Mutating a nanobody against heat shock protein HspQ

The nanobody covers a largely nonpolar surface of HspQ, a heat shock protein from Pseudomonadota. Strands bearing aromatic and charged side chains form part of this surface, with a helical tryptophan toward one side and a proline and leucine in a loop toward the other. Every structure and binding effect described here is computed, not measured.

Target sequence: MTTMDEKIASFGIGQVIHHREFNYRGVIFDVDAVFQGTEEWFQKNVGVGNPSKEEPWYHVLIDQDGRVAYVAERNLLADDPTEPVEHPLLENFFTGFNGDHYQARQTLN

Starting nanobody: QVQLVESGGGLVQAGGSLRLSCAASGFTSEILLEAWYRQAPGKEREWVAAIPVSGGKTKYADSVKGRFTISRDNAKNTVYLQMNSLKPEDTAVYYCYVSNYLDYWGQGTQVTVSA

The two are predicted to dock like this:
């Protein structure tokens, strides 16, 4: 049993965020409590903010870019949710936007 | 080891066509999305087209809509970019992009469109 509180993610699925350093915005479609990528990917792709593998990491649909980012919590800030996000995968994960956040698609089958 | 190998670039006259291919190998989990980007000399890399693998609609940048078509062959794990009605402005290095929740980039293939 752990003697310390587990880290709690500051952001949630459907939330609009932006990257602290690169200023792109996007919507979170999945959350990992800790880094789940490979060491090889981390070494090649991670260079700003000195992120820890032990903090939450977020899968992000980047607005108007078509990319899917994987970003540590320390690199994210909440963003204005009233501006729409456009991404090729948006409808794969979300059914709509309620004025505050994107509504996750429910799996009924 | 993940590998993305682009091919099909070259020199073509304006109005001509080229078909780019990107063969993906070494992925151990499901591919979510494939895309093409391009970078002209002195410019930022820009998105060109994207195709979700498990459903959804293809998407295109306004500058190529109607002229370029992205497609994939699931059996070969290969994504294509059919480029028609090419213009000198389409001259760039074209990069394959693949995401399986982590993003990967190819090394690029040169496309040169002469007047």
């Amino acid at each position: 049993m752990t003697t310390m509180d587990e880290k709690i993610a500051s952001f949630g699925i459907g939330q609009v965020i932006h990257h602290r350093e690169f200023n792109y915005r996007g919507v979170i479609f999945d959350v990992d409590a800790v880094f789940q990528g490979t060491e090889e990917w981390f070494q090649k792709n991670v260079g700003v903010g000195n992120p820890s593998k032990e903090e939450p990491w977020y899968h992000v649909l980047i607005d108007q870019d078509g990319r899917v980012a994987y970003v540590a919590e320390r690199n994210l800030l909440a963003d204005d949710p009233t501006e729409p996000v456009e991404h090729p995968l948006l409808e794969n994960f979300f059914t709509g936007f309620n004025g505050d956040h994107y509504q996750a698609r429910q799996t009924l089958n | 080891q993940v590998q993305l190998v682009e091919s099909g670039g070259g020199l073509v006259q304006a109005g001509g066509s080229l078909r780019l291919s990107c063969a993906a190998s070494g992925f151990t989990s499901e591919i979510l999305l494939e895309a093409w980007y391009r970078q002209a000399p002195g410019k930022e890399r820009e998105w060109v087209a994207a195709i979700p693998v498990s459903g959804g609609k293809t998407k295109y940048a306004d500058s190529v809509k109607g002229r370029f078509t992205i497609s994939r062959d699931n059996a070969k794990n290969t994504v294509y970019l059919q480029m028609n009605s090419l213009k000198p402005e389409d001259t760039a290095v074209y990069y394959c992009y693949v995401s399986n929740y982590l993003d990967y980039w190819g090394q690029g293939t040169q496309v040169t469109v002469s007047a």

Numbering is sequential along each chain and follows no antibody scheme. The binder's CDR3 loop meets target Phe29, Trp41, His59, Val68 and Tyr70. CDR1 and CDR2 cover target Pro88 and Leu89, while framework residues face target Asp65 and Arg67. Each mutant is made from, and compared with, the best design so far, called the parent.

1. The mutant with histidine in place of Tyr101 and glutamate in place of Asp103, both in CDR3, is modelled as a weaker binder. His101 keeps the tyrosine's contacts with target Phe29 and His59. Glu103 trades hydrogen bonds to target Trp41 for a salt bridge with target Arg67, and binder Tyr104 also leaves Trp41. Neither mutation can be blamed alone.

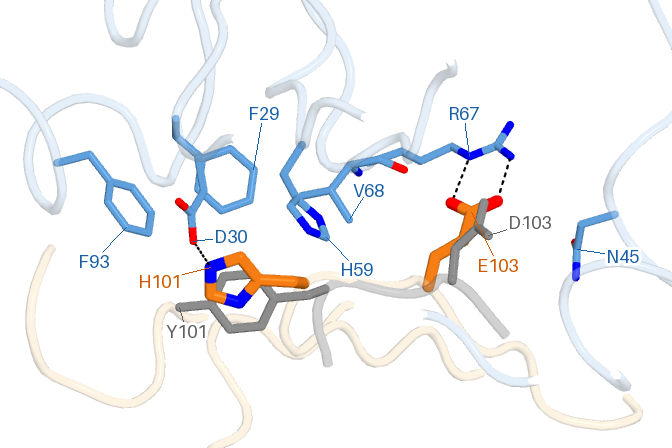
Histidine at 101 and glutamate at 103 near target Phe29, His59 and Arg67, with old side chains gray, new ones orange and target residues blue. Dashes in these pictures mark polar contacts in a single prediction; only those that persist from model to model count as bonds in the text.

2. With leucine in place of both Tyr97 and Asp103 in CDR3, the binder is predicted to fall far below the parent. No reliable complex emerges. Tyr97 lies against target Arg67 and hydrogen-bonds to the backbone of target Val68, while Asp103 bonds to target Trp41. Leucine side chains cannot make such bonds, which may explain the result.

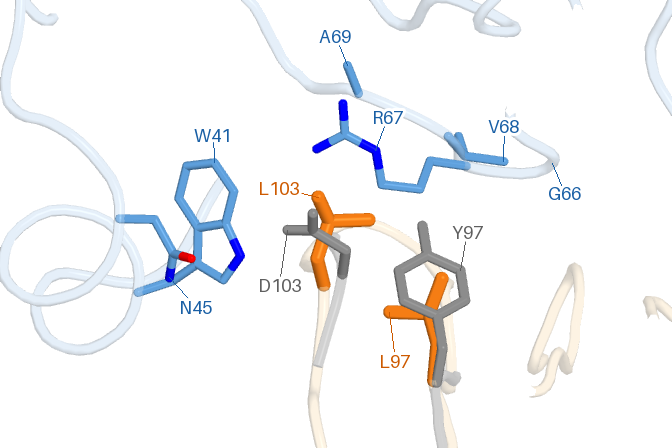
Leucines at 97 and 103, overlaid on the parent's pose, near target Trp41, Arg67 and Val68.

3. There is reason to expect that phenylalanine in place of Leu33 (CDR1) and isoleucine in place of Pro52 (CDR2) make binding much weaker. Both original residues rest on target Pro88 and Leu89. Enlarging them together may crowd that patch, but the mutant's placement is too uncertain to tell.

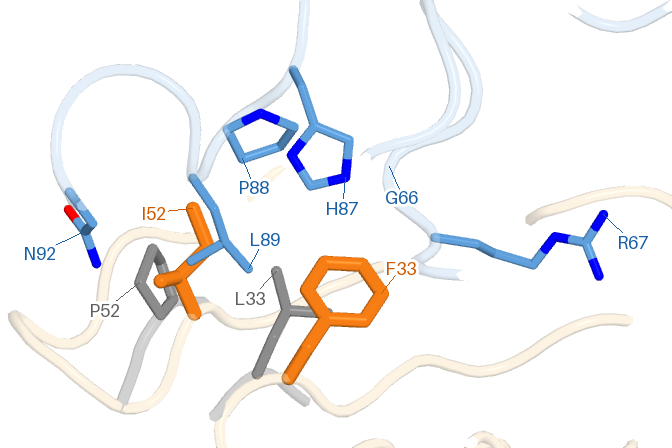
Phenylalanine at 33 and isoleucine at 52 near target Pro88 and Leu89.

4. Valine in place of Leu102 in CDR3 greatly weakens predicted binding. The leucine fits against target Gly37, Trp41 and Tyr70, whereas the mutant finds no dependable binding position. Valine is also hydrophobic, but is probably too short to fill this aromatic site.

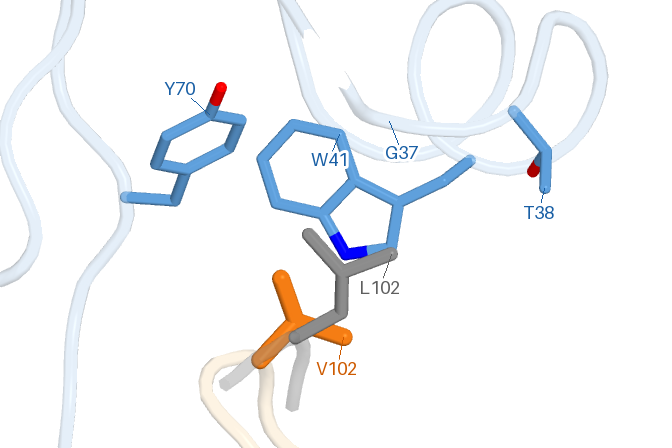
Valine at 102 near target Gly37, Trp41 and Tyr70.

5. Relative to the parent, serine in place of Lys57 (CDR2) with isoleucine in place of Leu102 seems to disfavor the modelled complex. Lys57 only grazes target Pro88, and serine makes no lasting contact. Ile102 keeps target Trp41 and Tyr70 but loses Gly37. Binder Ser99 leaves target Val68, and binder Asp103 loses its bonds to Trp41. Branching near the backbone may unsettle CDR3, although the serine could also contribute.

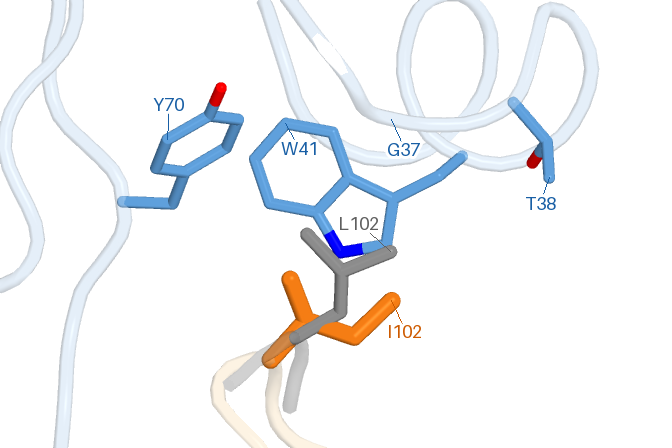
Isoleucine at 102 near target Gly37, Trp41 and Tyr70.

6. The CDR3 mutant with alanine in place of Ser99 and tryptophan in place of Leu102 is modelled as a stronger binder. Ala99 stays against target Val68. Trp102 keeps the leucine's partners and adds target Gln36 and His59, plausibly because its broad ring covers more surface. Binder Tyr101 gains a hydrogen bond to target Asp30, though some contacts elsewhere lapse, including the bond from binder Tyr37 to the target Asp65 side chain. Both mutations pass into the new parent.

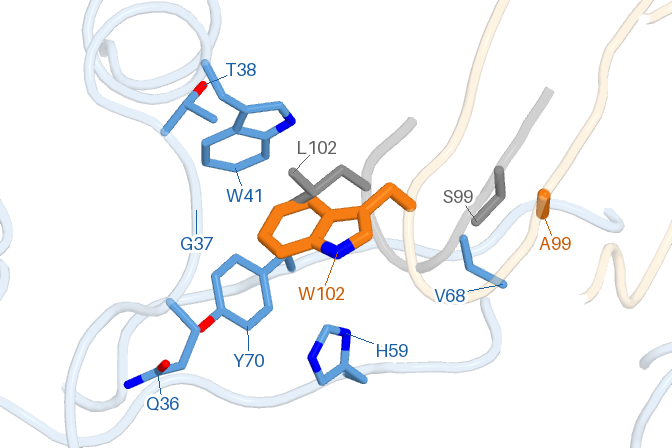
Alanine at 99 and tryptophan at 102 near target Gln36, Trp41, His59, Val68 and Tyr70.

7. With asparagine in place of Gly55 in CDR2, the binder is predicted to outperform the parent. Glycine brushes target Asn92, and asparagine only brushes Glu91 as well, so the benefit is probably indirect. Binder Lys57 gains a salt bridge with Glu91, binder Ser54 bonds to Asn92 through its side chain instead of its backbone, and binder Tyr37 regains its bond to target Asp65. Asn55 is retained.

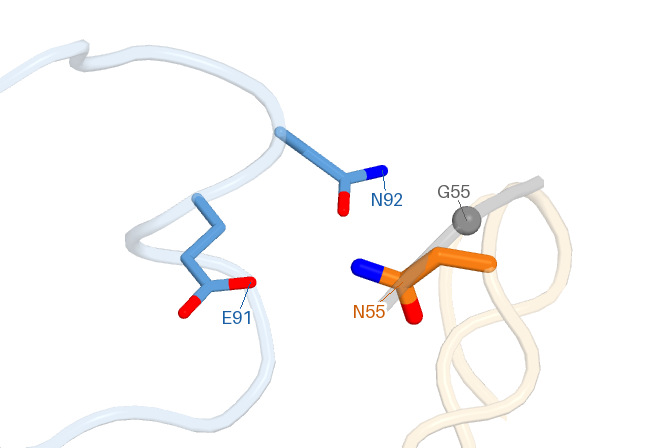
Asparagine at 55 near target Glu91 and Asn92.

8. Asparagine in place of Tyr101 can be expected to make binding much weaker. It still touches target Phe29 and His59 and hydrogen-bonds to target Asp30, and its backbone now bonds to His59. Packing against Asp30 is lost, as is the bond from binder Tyr37 to the target Asp65 side chain. These changes hardly explain so large an effect, but the tyrosine ring may bury surface that a small amide cannot.

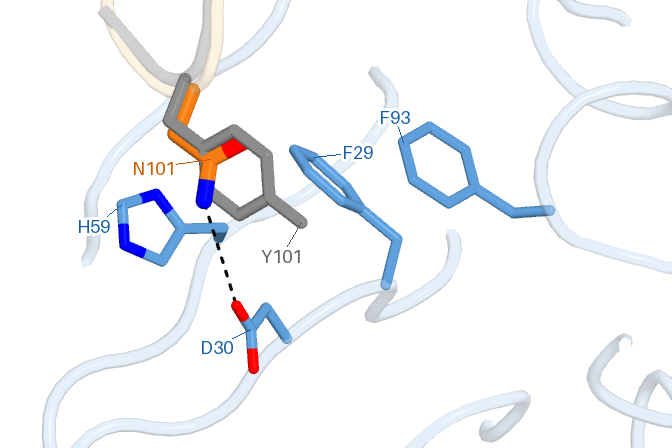
Asparagine at 101 near target Phe29, Asp30 and His59.

9. Glutamine in place of Tyr101, with lysine in place of Trp102, greatly weakens predicted binding. Gln101 makes the same contacts as the asparagine. Lys102 reaches target Gly37, Trp41 and Tyr70 but not Gln36, and CDR1 loses some packing on target Pro88 and Leu89. Flexible polar chains appear to be poor substitutes for this pair of rings.

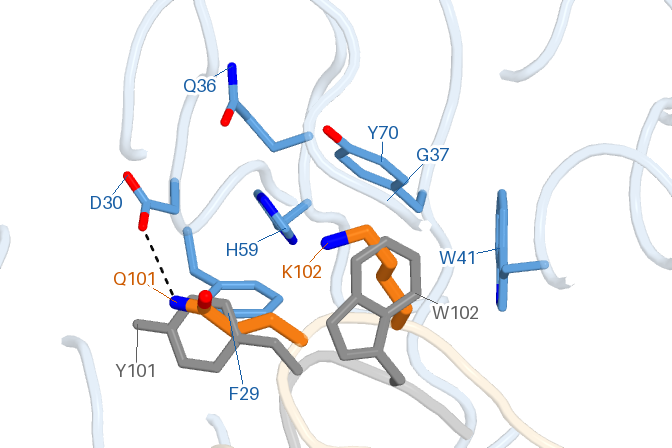
Glutamine at 101 and lysine at 102 near target Phe29, Asp30, Trp41 and Tyr70.

10. Relative to the parent, valine in place of Pro52 seems to leave predicted complex formation about the same. Valine keeps target Pro88 and adds Leu89, while binder Ala50 loses Pro88. The exchange of small nonpolar residues appears to balance out, and proline stays.

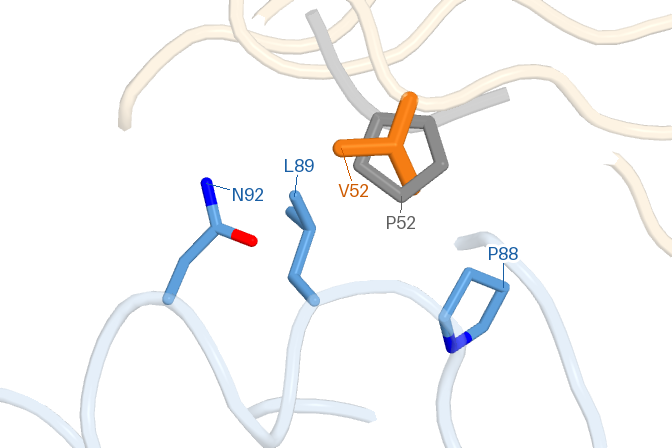
Valine at 52 near target Pro88 and Leu89.

11. The mutant with glutamate in place of Asp103 is modelled as a stronger binder. In this parent the aspartate merely skims target Val68. Glutamate, one carbon longer, reaches target Arg67 to form a salt bridge, which presumably outweighs the loss of the binder Tyr37 bond to the target Asp65 side chain. Glu103 is carried forward. Mutant 1 also contained it, but alongside His101 and in a different parent, so a mutation's value can depend on its company.

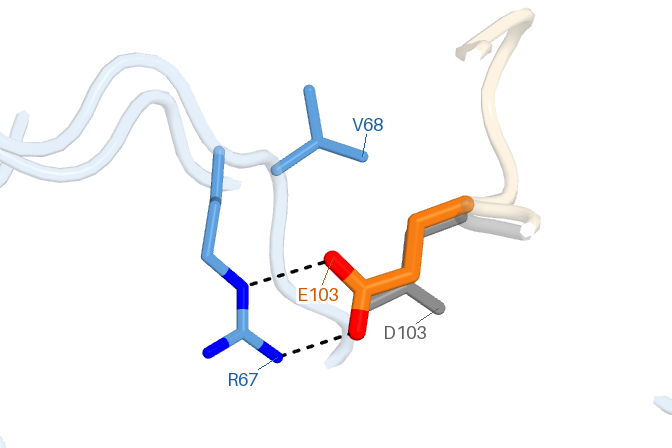
Glutamate at 103 near target Arg67 and Val68.

12. With tryptophan in place of Tyr97 and serine in place of Trp102, the binder is predicted to fare far worse than the parent. No trustworthy complex is obtained. Position 97 loses the hydroxyl that bonds to the target Val68 backbone, and position 102 loses the ring lying against target Trp41 and Tyr70. Either loss could be responsible.

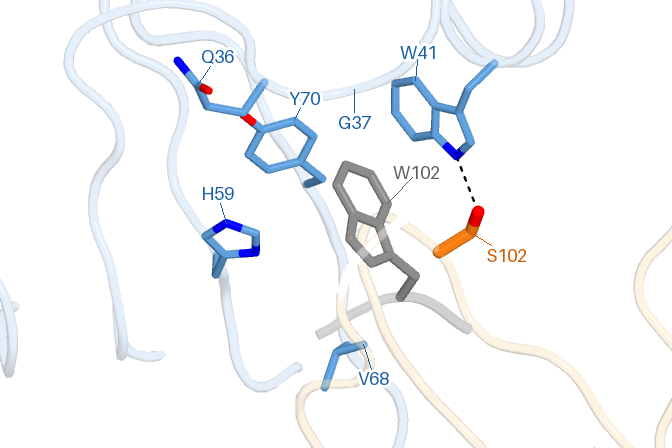
Serine at 102 near target Trp41, His59 and Tyr70.

13. There is reason to expect that leucine in place of Trp102 makes binding weaker. Leucine keeps target Trp41 and Tyr70 but misses Gly37 and His59. Hydrogen bonds from binder Tyr101 to target Asp30 and from binder Tyr37 to the target Arg67 backbone also disappear. This reversion isolates the tryptophan's contribution and suggests that its size matters.

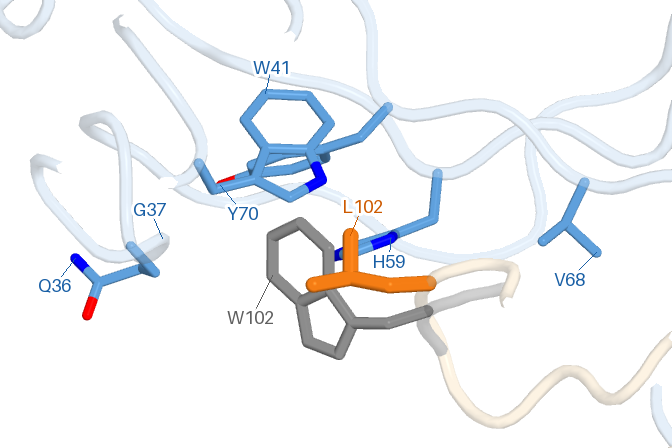
Leucine at 102 near target Gly37, Trp41, His59 and Tyr70.

14. Leucine in place of Pro52, with glutamine in place of Asn55, weakens predicted binding. Leu52 adds target Leu89 to the proline's contact with Pro88. Gln55 bonds to target Asn92, but binder Ser54 loses its own bond there. Binder Ala50 leaves Pro88, and binder Tyr37 releases the target Arg67 backbone. The new contacts thus seem to displace existing ones.

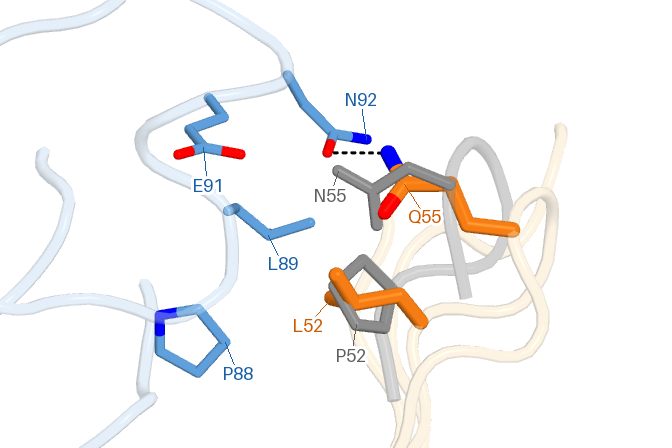
Leucine at 52 and glutamine at 55 near target Pro88, Leu89 and Asn92.

15. Relative to the parent, leucine in place of Pro52 alone seems to disfavor the modelled complex. It makes the same trade around target Pro88 and Leu89 as valine, but binder Tyr37 and Tyr101 also lose their bonds to the target Arg67 backbone and Asp30, respectively. The larger side chain may nudge the whole nanobody out of position.

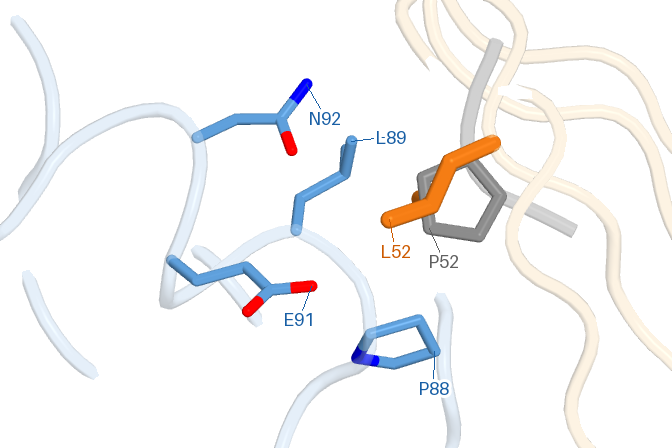
Leucine at 52 near target Pro88 and Leu89.

16. The mutant with aspartate in place of Ser54 (CDR2) and leucine in place of Trp102 is modelled as a weaker binder. Asp54 gives up the serine's hydrogen bond to target Asn92, and Leu102 again misses target Gly37 and His59. Since the leucine alone already lowers predicted binding, the aspartate's share is unclear.

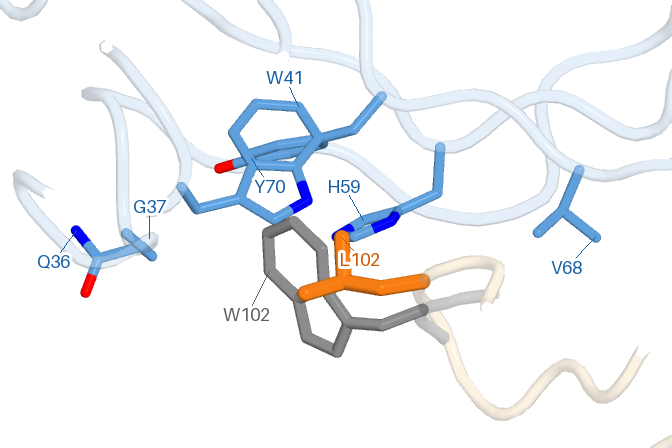
Leucine at 102 near target Gly37, Trp41, His59 and Tyr70.

17. With asparagine in place of Trp102, the binder is predicted to perform far below the parent. Of the tryptophan's target partners only Trp41 remains, and binder Leu32 loses target Phe93. A small polar side chain probably leaves much of the aromatic site uncovered.

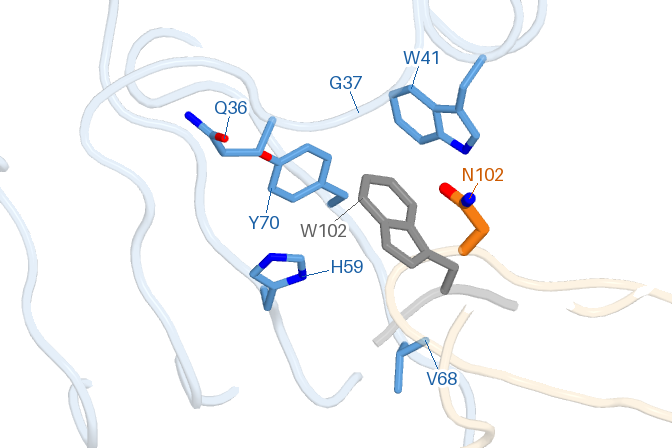
Asparagine at 102 near target Trp41, His59 and Tyr70.

The best design is mutant 11, which carries Asn55, Ala99, Trp102 and Glu103. It has a confidently modelled interface and is predicted to bind far better than the starting nanobody.

Final nanobody: QVQLVESGGGLVQAGGSLRLSCAASGFTSEILLEAWYRQAPGKEREWVAAIPVSNGKTKYADSVKGRFTISRDNAKNTVYLQMNSLKPEDTAVYYCYVANYWEYWGQGTQVTVSA

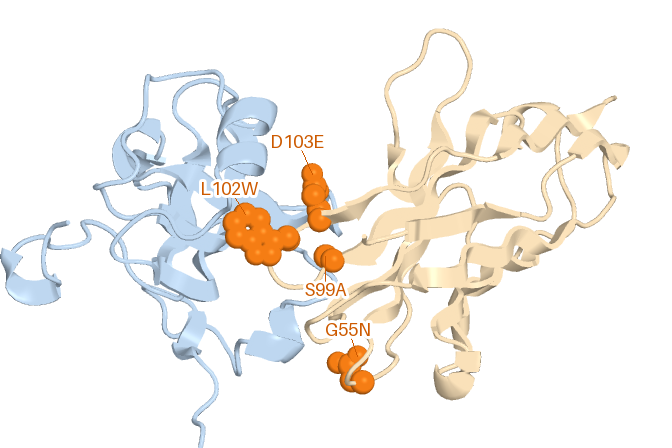
The final complex, with the target pale blue, the binder pale orange and side chains that differ from the start as orange spheres.

Against this surface of HspQ, the predictions favor large aromatic residues in CDR3: tryptophan at 102 against target Gly37, Trp41, His59 and Tyr70, and tyrosine at 101 against target Phe29, Asp30 and His59. Beside them, they favor glutamate at 103, long enough to pair with target Arg67. Tyrosine at 97 and alanine at 99 accompany these at target Val68, although neither is tested alone.

Across the interface, binder Leu32, Leu33 and a compact proline or valine at 52 suit the nonpolar patch around target Pro88 and Leu89. Asparagine at 55 is favored, apparently because it helps binder Ser54 and Lys57 engage target Asn92 and Glu91. The predictions argue against smaller or more polar replacements at 101 and 102, and against leucine at 52, where an added contact comes at the cost of others.